Notebook on a three-helix minibinder against an OsmC family peroxiredoxin

The target is an OsmC family peroxiredoxin from Flaviflexus, possibly one domain of a longer protein. The binder is a 66-residue minibinder. The structures and binding effects below are plausible, but all are computed predictions and none has been measured.

Target sequence: MKAVRTGVREWIATNDRGAVVKIGDAEAPEVFSPGELLQLAAATCAGLSIDHRLTYALGEDIHVTLEVEPERVAGENRYSAIDTVFSLDLSSLSGEELERLLEKVHEAIERSCTVKRTLDATAESRHRLVDRPLGQRSAE

Starting design: HLSPAELRRLRRLVIREYVIAQRSSPTAAEFRRRAARIRRRYGGYPGMADLSRFLHNILIQRFKNQ

Folding the sequences together gives this model.
């Protein structure tokens, strides 16, 4: 996976499977900010972790939305929490079925969500500059 | 300190209490009052504050557009 600078404060990220993400400032049109990507990673990792549980209990056509509610540390440029809110229709489940689903979903997020496990632990982000003249760059 | 089995039993109890609170509440306000009592009673145990937030965020949605 890599990102290439495409303009002032603008990036395009790609992976080996044909996915593309445009990245820029938080208020810029038609891009995601880095903070929005972090929030989406937390929310959708949880969503993917529980998908089989939801489809098994409620069917493959169930409508689910995720909303992300970040909490910031006052006076600091960082999040103190990233809260994911799942919205879906649970009215078809009995009380006991709902209890079982909620237990399984909670367990799946706690055990299988890589992003949640990374955020709840300490992970180090490292950076370095490597001087590479354009005429001498290796092929990607 | 609670054993792993005791923690599992407590989680199931908290989940059950939240589901009962949601199913027997006619309004969001009543659900919030019952949910607050559950959090006051169990929120001091390991992991229960996070569990309670998770349950609240899902179960409150029924009252927004019903």
């Amino acid at each position: 996976m890599k990102a290439v600078r495409t303009g002032v404060r603008e990036w395009i990220a790609t992976n080996d499977r044909g996915a593309v993400v445009k990245i820029g400032d938080a208020e810029a049109p038609e891009v995601f900010s880095p903070g929005e990507l972090l929030q989406l990673a937390a929310a959708t990792c949880a969503g993917l972790s529980i998908d089989h549980r939801l489809t098994y209990a409620l069917g493959e056509d169930i409508h689910v939305t995720l909303e992300v509610e970040p909490e910031r540390v006052a006076g600091e440029n960082r999040y103190s929490a990233i809260d994911t809110v799942f919205s879906l229709d649970l009215s078809s489940l009995s009380g006991e079925e709902l209890e079982r689903l909620l237990e399984k979903v909670h367990e799946a997020i706690e055990r299988s969500c890589t992003v949640k496990r990374t955020l709840d632990a300490t992970a180090e982000s490292r950076h370095r500059l490597v001087d590479r003249p354009l005429g001498q760059r290796s092929a990607e | 300190h609670l054993s792993p089995a005791e923690l599992r039993r407590l989680r199931r109890l908290v989940i059950r209490e939240y589901v009962i609170a949601q199913r027997s509440s006619p309004t969001a306000a009543e659900f919030r009052r019952r949910a607050a009592r559950i959090r006051r009673r169990y929120g001091g145990y390991p992991g229960m504050a996070d569990l309670s937030r998770f349950l609240h965020n899902i179960l409150i949605q029924r009252f927004k557009n019903q």

In the starting model, helices 1 and 3 of the binder lay against the target, and helix 2 made no listed contact. On helix 1, Arg12 and Arg16 formed salt bridges with the target's Glu103 and Glu99, Ile15 and Val19 packed nearby, and Arg23 hydrogen-bonded to the backbone of the target's Leu93. On helix 3, Leu51 and Phe54 met the target's His106, while Leu55, Ile58 and Leu59 packed against its Leu102. Arg53 formed a salt bridge with the target's Asp83, and Asn57 and Gln61 reached its Val85 and Ser87. This design was the first reference.

The first step combined leucine 55 to phenylalanine and asparagine 57 to tryptophan, both on helix 3. Leu55 had packed on the target's Leu102, and Asn57 on its Val85. Relative to the reference, the pair was predicted to make a poorer binder of the target, so the reference stood. The new side chains could not be placed reliably. Both are much larger than the old ones, and lack of room is a possible reason.

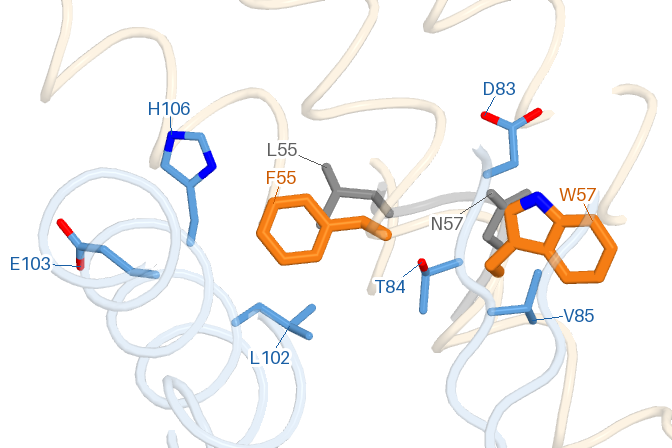
Leucine 55 to phenylalanine and asparagine 57 to tryptophan near the target's Val85, Leu102 and His106, with old side chains gray, new ones orange and target residues blue. The close-ups each come from a single predicted structure, whose polar contacts are dashed; the text follows the consensus of the predictions, so the two can differ.

The second step made three changes: arginine 23 to leucine, leucine 51 to glutamine and glutamine 61 to methionine. Arg23 had hydrogen-bonded to the backbone of the target's Leu93, Leu51 had packed on His106, and Gln61 had hydrogen-bonded to and packed on Ser87. With these changes in place, the binder was predicted to underperform the reference, which was kept. The model gave no dependable new contacts. Leucine and methionine are poor replacements for hydrogen-bonding side chains, which may have contributed.

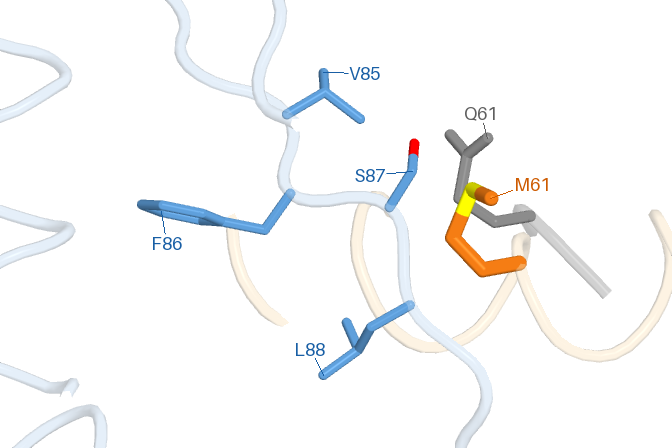
Glutamine 61 to methionine, shown with the target's Val85, Phe86, Ser87 and Leu88.

The third step was a single change on helix 1, tyrosine 18 to leucine. Tyr18 had no steady contact with the target. The predicted effect on binding was nevertheless unfavorable, and the reference did not change. The position of Leu18 was uncertain, and the contacts offer no explanation.

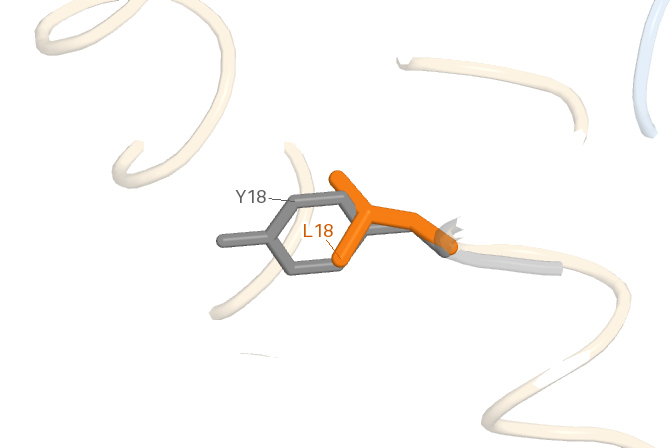
Tyrosine 18 to leucine, with no target residue close enough to be drawn.

The fourth step changed glutamine 61 to serine. Gln61 was still hydrogen-bonded to the target's Ser87 and packed on it. The modelled effect was favorable for binding, and Ser61 was carried into the new reference. Ser61 still packed on Ser87, but its side chain now hydrogen-bonded to the backbone of the target's Leu88. Elsewhere, Phe54 reached the target's Phe86, and Asn57 gained a side-chain hydrogen bond to the backbone of Thr84 and a backbone-to-backbone one with Phe86. The shorter polar side chain may have let this end of helix 3 settle closer.

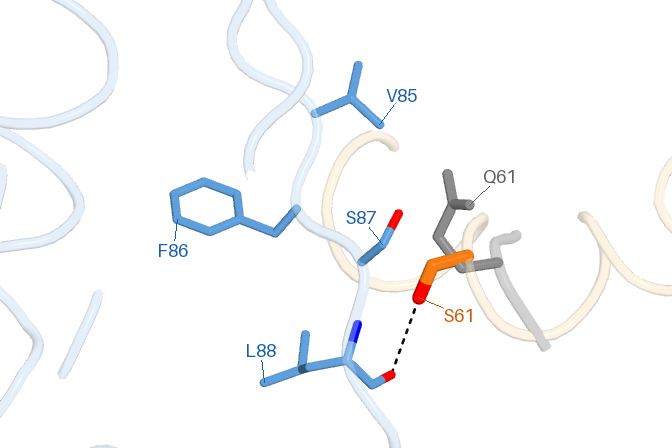
Glutamine 61 to serine beside the target's Val85, Phe86, Ser87 and Leu88.

The fifth step brought together isoleucine 15 to valine, arginine 23 to leucine and phenylalanine 54 to asparagine. Ile15 had packed on the target's Glu99, Leu102 and Glu103. Arg23 had hydrogen-bonded to the backbones of Leu90 and Leu93, and Phe54 had packed on Phe86, Val105, His106 and Ile109. Relative to the reference, the triple change was predicted to make a much poorer binder, and it was dropped. None of the new side chains had a trustworthy position. Polar asparagine seems a weak substitute in phenylalanine's largely hydrophobic surroundings, though the three effects cannot be separated.

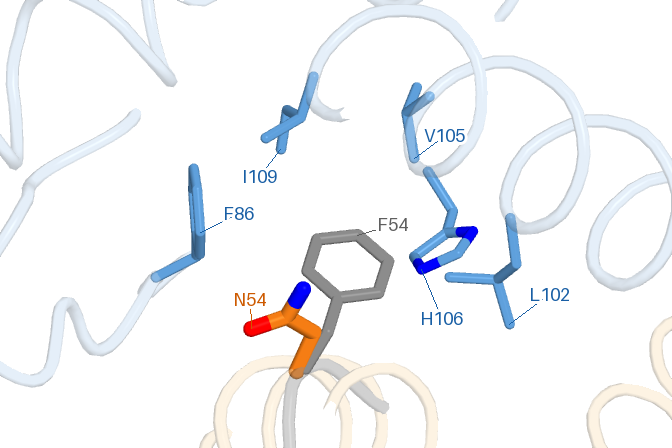
Phenylalanine 54 to asparagine, laid onto the earlier design's pose, with the target's Phe86, Leu102, Val105, His106 and Ile109.

The sixth step paired valine 19 to isoleucine with leucine 51 to phenylalanine. Val19 had packed on the target's Leu98 and Glu99, and Leu51 on its His106. With both in place, the binder was expected to underperform the reference, which stayed as it was. Ile19 kept the old contacts and added Leu102, and Phe51 still packed on His106. However, Phe54 lost its contact with the target's Phe86, and the binder's Asp50 no longer sat near the like-charged Asp120. The added bulk may have disturbed the fit elsewhere.

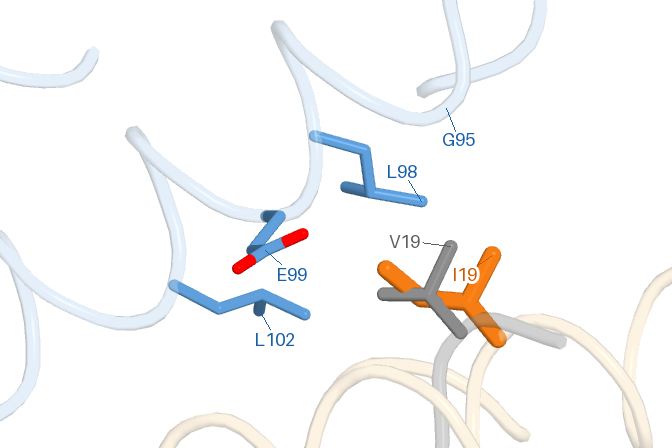
Valine 19 to isoleucine near the target's Gly95, Leu98, Glu99 and Leu102.

The seventh step changed phenylalanine 54 to isoleucine and isoleucine 58 to glutamate. Phe54 had packed on the target's Phe86, Val105, His106 and Ile109, and Ile58 on its Phe86, Leu88 and Leu102. The predicted effect on binding was strongly unfavorable, and neither change was kept. The new contacts could not be resolved. A charged glutamate is likely to be costly among those hydrophobic target residues.

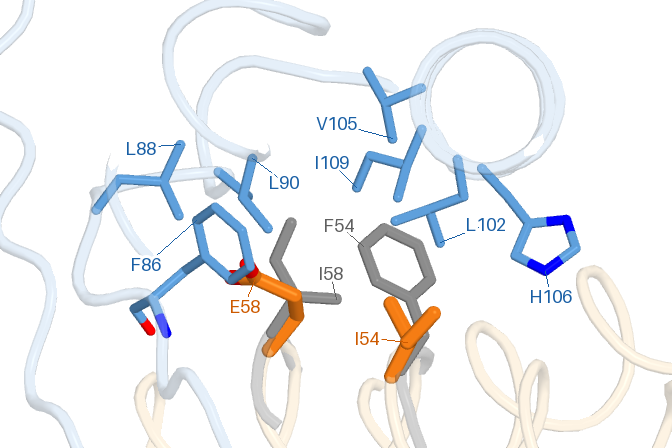
Phenylalanine 54 to isoleucine and isoleucine 58 to glutamate, laid onto the earlier design's pose, among the target's Phe86, Leu88, Leu102 and Ile109.

The eighth step tested phenylalanine 54 to isoleucine alone, removing the same four target contacts from Phe54. The computed effect was unfavorable for binding, though less severe than in the previous step, and the reference kept Phe54. Ile54 packed only on the target's Ile109, probably because it is smaller. The comparison also suggests that glutamate 58 had added to the earlier damage.

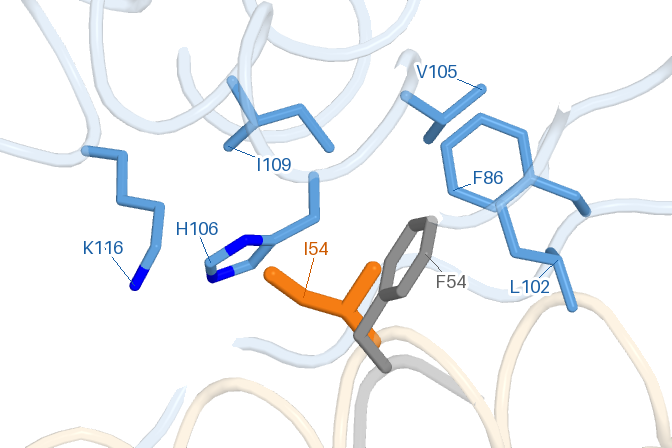
Phenylalanine 54 to isoleucine near the target's Phe86, Val105, His106 and Ile109.

The ninth step combined arginine 11 to isoleucine, isoleucine 15 to arginine and asparagine 57 to phenylalanine. Arg11 had only grazed the target's His106, while Ile15 had packed on Glu99, Leu102 and Glu103. Asn57 had packed on the target's Thr84 and Val85, with hydrogen bonds to the backbones of Thr84 and Phe86. Relative to the reference, the set was predicted to make a far poorer binder, and the reference stood. The altered side chains had no clear placement. Phenylalanine cannot replace asparagine's side-chain hydrogen bond, which may be part of the cause.

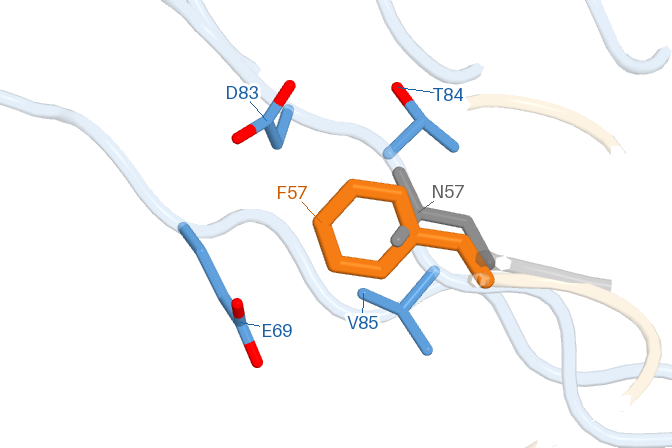
Asparagine 57 to phenylalanine, laid onto the earlier design's pose, with the target's Glu69, Asp83, Thr84 and Val85.

The tenth step changed arginine 12 to leucine and arginine 16 to phenylalanine. Arg12 had packed on and formed a salt bridge with the target's Glu103, as Arg16 had with Glu99. With the pair in place, the binder was predicted to fall far short of the reference, which was retained. No new contacts could be assigned with confidence. Uncharged side chains cannot form those salt bridges, a likely reason for the loss.

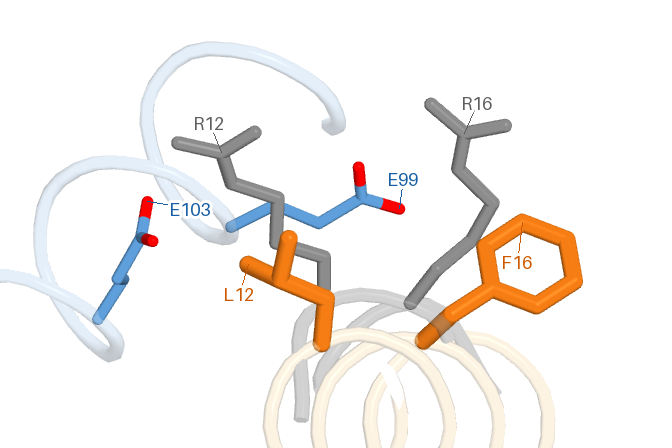
Arginine 12 to leucine and arginine 16 to phenylalanine opposite the target's Glu99 and Glu103.

The eleventh step changed only arginine 16, this time to histidine. Arg16 had its salt bridge to, and packing on, the target's Glu99. The predicted effect on binding was null, or close to it, and the reference kept Arg16. His16 still packed on Glu99 and hydrogen-bonded to it, which may have made up for the lost salt bridge.

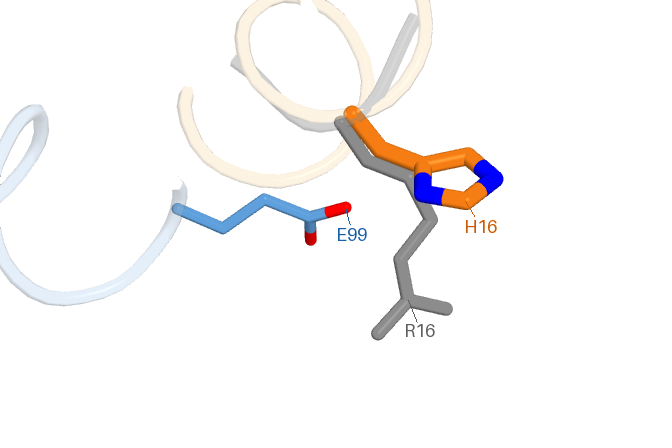
Arginine 16 to histidine beside the target's Glu99.

The twelfth step paired isoleucine 58 to leucine with leucine 59 to asparagine. Ile58 had packed on the target's Phe86, Leu88 and Leu102, and Leu59 on its Leu102. The modelled effect was strongly unfavorable for binding, and both changes were discarded. Neither new side chain was placed convincingly. Polar asparagine facing Leu102 is a plausible culprit, but leucine 58 was not tested separately.

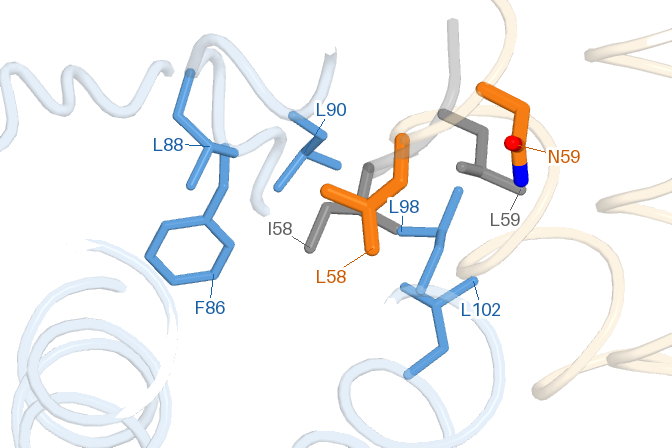
Isoleucine 58 to leucine and leucine 59 to asparagine near the target's Phe86, Leu88, Leu98 and Leu102.

The thirteenth step made three changes: arginine 16 to tyrosine, aspartate 50 to glutamine and leucine 55 to alanine. Arg16 had held the target's Glu99, Leu55 had packed on its Leu102, and Asp50 had sat near its like-charged Asp120. Relative to the reference, the combination was predicted to make a much poorer binder, and the reference was unchanged. The new contacts remained unclear. Lost charge at 16 and lost bulk at 55 may have outweighed any relief from removing the negative charge at 50.

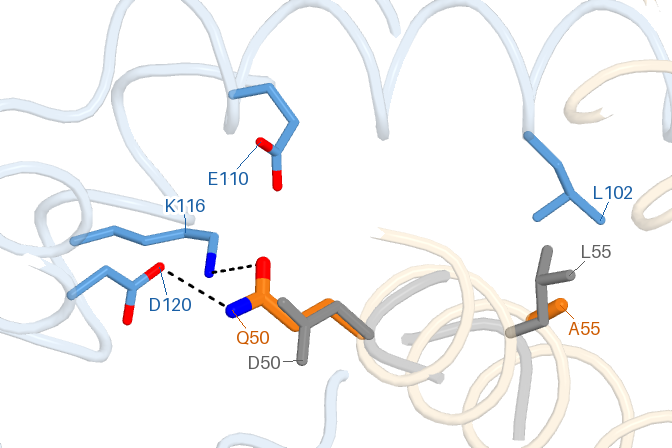
Aspartate 50 to glutamine and leucine 55 to alanine, with the target's Leu102, Glu110, Lys116 and Asp120.

The fourteenth step joined leucine 7 to phenylalanine with phenylalanine 54 to isoleucine. Leu7, near the start of helix 1, had no steady target contact, while Phe54 still packed on the target's Phe86, Val105, His106 and Ile109. With both in place, the binder was predicted to outbind the reference by a wide margin, so Phe7 and Ile54 joined Ser61 in the new reference. Phe7 packed on the target's His106, and Ile54 on Ile109 alone. Arg11 gained a salt bridge with Glu103 and both packed on and hydrogen-bonded to His106, while Arg12 lost its packing on Glu103. Isoleucine 54 alone had been unfavorable, so the gain appears to depend on phenylalanine 7, perhaps through aromatic contact with His106.

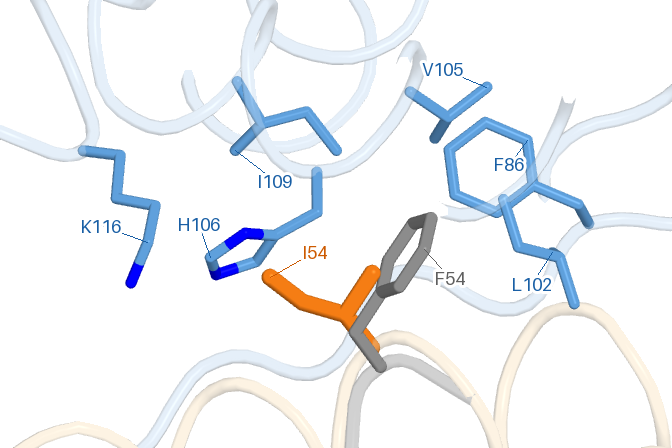
Phenylalanine 54 to isoleucine, from the step that also changed leucine 7, with the target's Phe86, Val105, His106 and Ile109.

The fifteenth step changed tyrosine 18 to leucine, serine 52 to methionine and histidine 56 to tyrosine. None of the old residues steadily touched the target. The predicted effect on binding was unfavorable, and the reference stayed put. The new residues made no steady contacts either. Arg12 regained packing on the target's Glu103, while Leu59 lost packing on its Leu98. These small shifts do not clearly explain the result.

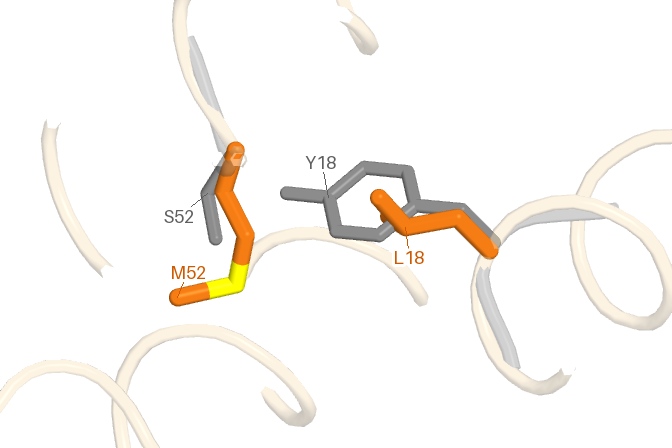
Tyrosine 18 to leucine and serine 52 to methionine, with no target residue close enough to be drawn.

The sixteenth step combined arginine 11 to glutamine, arginine 16 to histidine and arginine 53 to asparagine. Arg11 now formed salt bridges with the target's Glu103 and Glu107 and hydrogen-bonded to His106. Arg16 held Glu99, and Arg53 held Asp83. The computed effect was strongly unfavorable for binding, and all three arginines were kept. The replacements had no reliable positions. Since histidine 16 had been neutral alone in an earlier reference, the loss of positive charge at 11 and 53 is the likelier problem.

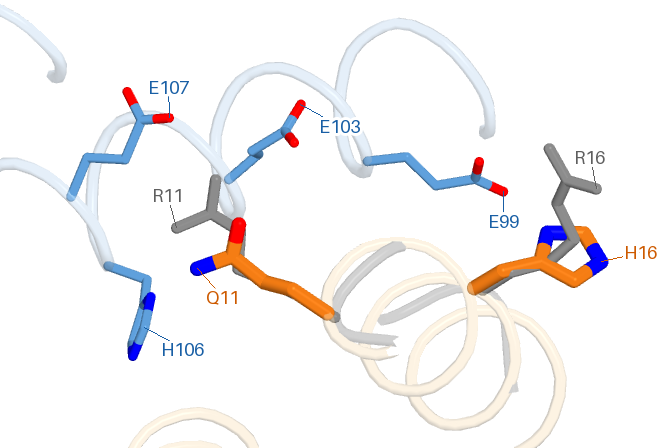
Arginine 11 to glutamine and arginine 16 to histidine, laid onto the earlier design's pose, with the target's Glu99, Glu103, His106 and Glu107.

The seventeenth step altered the same positions: arginine 11 to tyrosine, arginine 16 to lysine and arginine 53 to tyrosine. The old contacts were again those with the target's Glu103, His106 and Glu107, with Glu99, and with Asp83. Relative to the reference, this set was predicted to make a far poorer binder, and it was not adopted. The new contacts were too uncertain to describe. Lysine keeps the positive charge at 16, but tyrosine gives it up at 11 and 53, which again may be the cause.

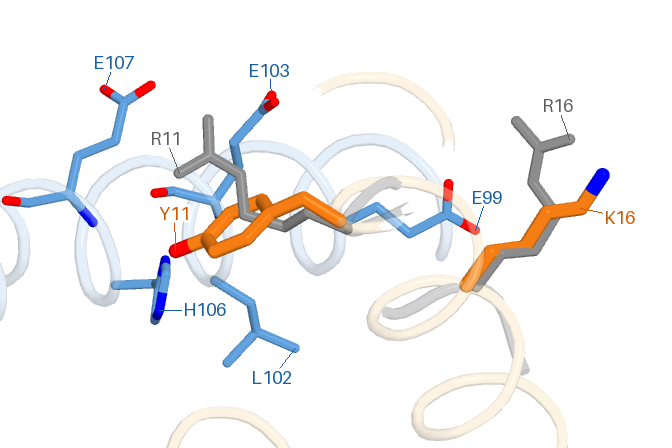
Arginine 11 to tyrosine and arginine 16 to lysine, laid onto the earlier design's pose, near the target's Glu99, Glu103, His106 and Glu107.

The eighteenth step changed arginine 16 to asparagine, leucine 51 to alanine and leucine 55 to aspartate. Arg16 had paired with the target's Glu99, while Leu51 and Leu55 had packed on His106 and Leu102. With these in place, the binder was expected to underperform the reference badly, and the reference remained. No new placement could be trusted. A charged aspartate is a poor match for Leu102, though the other two changes may also have hurt.

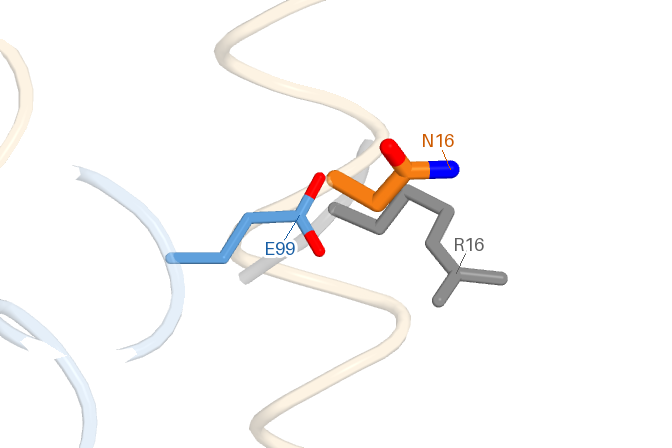
Arginine 16 to asparagine, laid onto the earlier design's pose, opposite the target's Glu99.

The nineteenth step made three changes away from the target: glutamate 17 to lysine and glutamine 22 to asparagine on helix 1, and alanine 29 to glutamate on helix 2. None of the old residues had a steady target contact. The predicted effect on binding was favorable, and all three changes were carried forward. The new residues did not steadily touch the target either. Arg23 gained a hydrogen bond to the backbone of the target's Leu90, but the contacts do not show how the changes caused this, or which one mattered.

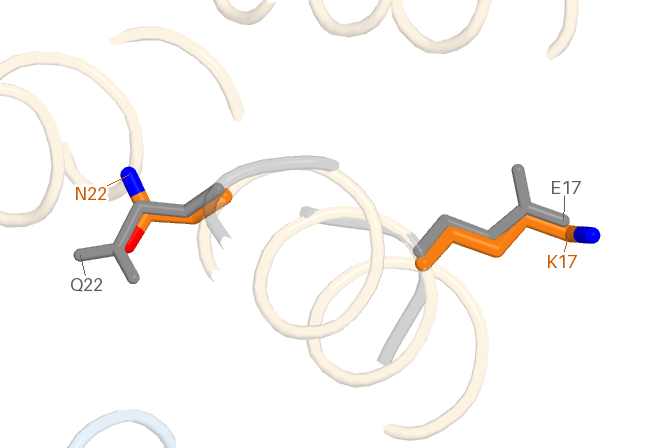
Glutamate 17 to lysine and glutamine 22 to asparagine, with no target residue close enough to be drawn.

That last reference was the best design overall, predicted to bind far better than the starting one. It carries phenylalanine 7, lysine 17, asparagine 22, glutamate 29, isoleucine 54 and serine 61.

Final design: HLSPAEFRRLRRLVIRKYVIANRSSPTAEEFRRRAARIRRRYGGYPGMADLSRILHNILISRFKNQ

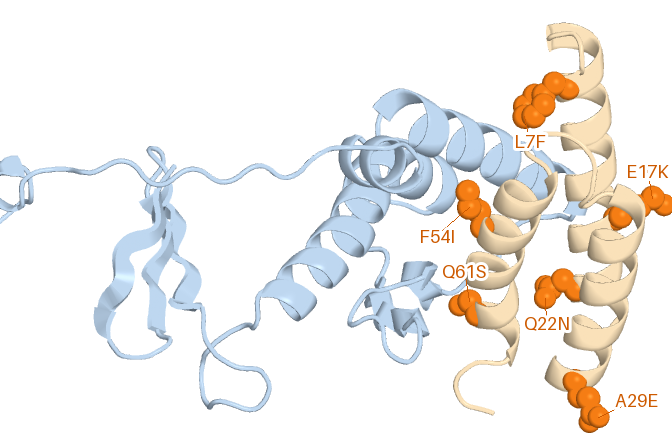
The whole final complex, with the target pale blue, the binder pale orange, and the side chains that differ from the start as orange spheres.

Taken together, the predictions favor a binder that sets positive charge against the target's acidic helix and hydrophobic side chains against its leucines. On helix 1, arginines at 11, 12 and 16 face the target's Glu99, Glu103 and Glu107. Histidine was tolerated at 16 when tested alone, but sets of changes that removed charge at 11 or 12 fared badly. Arg53 plays a similar part opposite Asp83. Position 7 favors an aromatic side chain against His106, at least alongside isoleucine 54. Isoleucine 54 was unfavorable without phenylalanine 7, so the two positions are best considered together.

Positions 15, 55, 58 and 59 favor the hydrophobic residues already present, all of which meet Leu102. Polar or charged replacements there appeared only in losing combinations, so their separate costs are uncertain, as are those of the changes at 19 and 51. At 57, asparagine suits the edge near Thr84 and Phe86, and sets containing large aromatics did poorly. At 61, small, polar serine was favored over glutamine. Arg23 is worth keeping for its hydrogen bonds to the backbones of Leu90 and Leu93, since both sets that replaced it with leucine lost ground. Residues away from the interface still deserve care: leucine 18 was unfavorable without any contact to explain it, and the final gain came from three positions that do not steadily touch the target.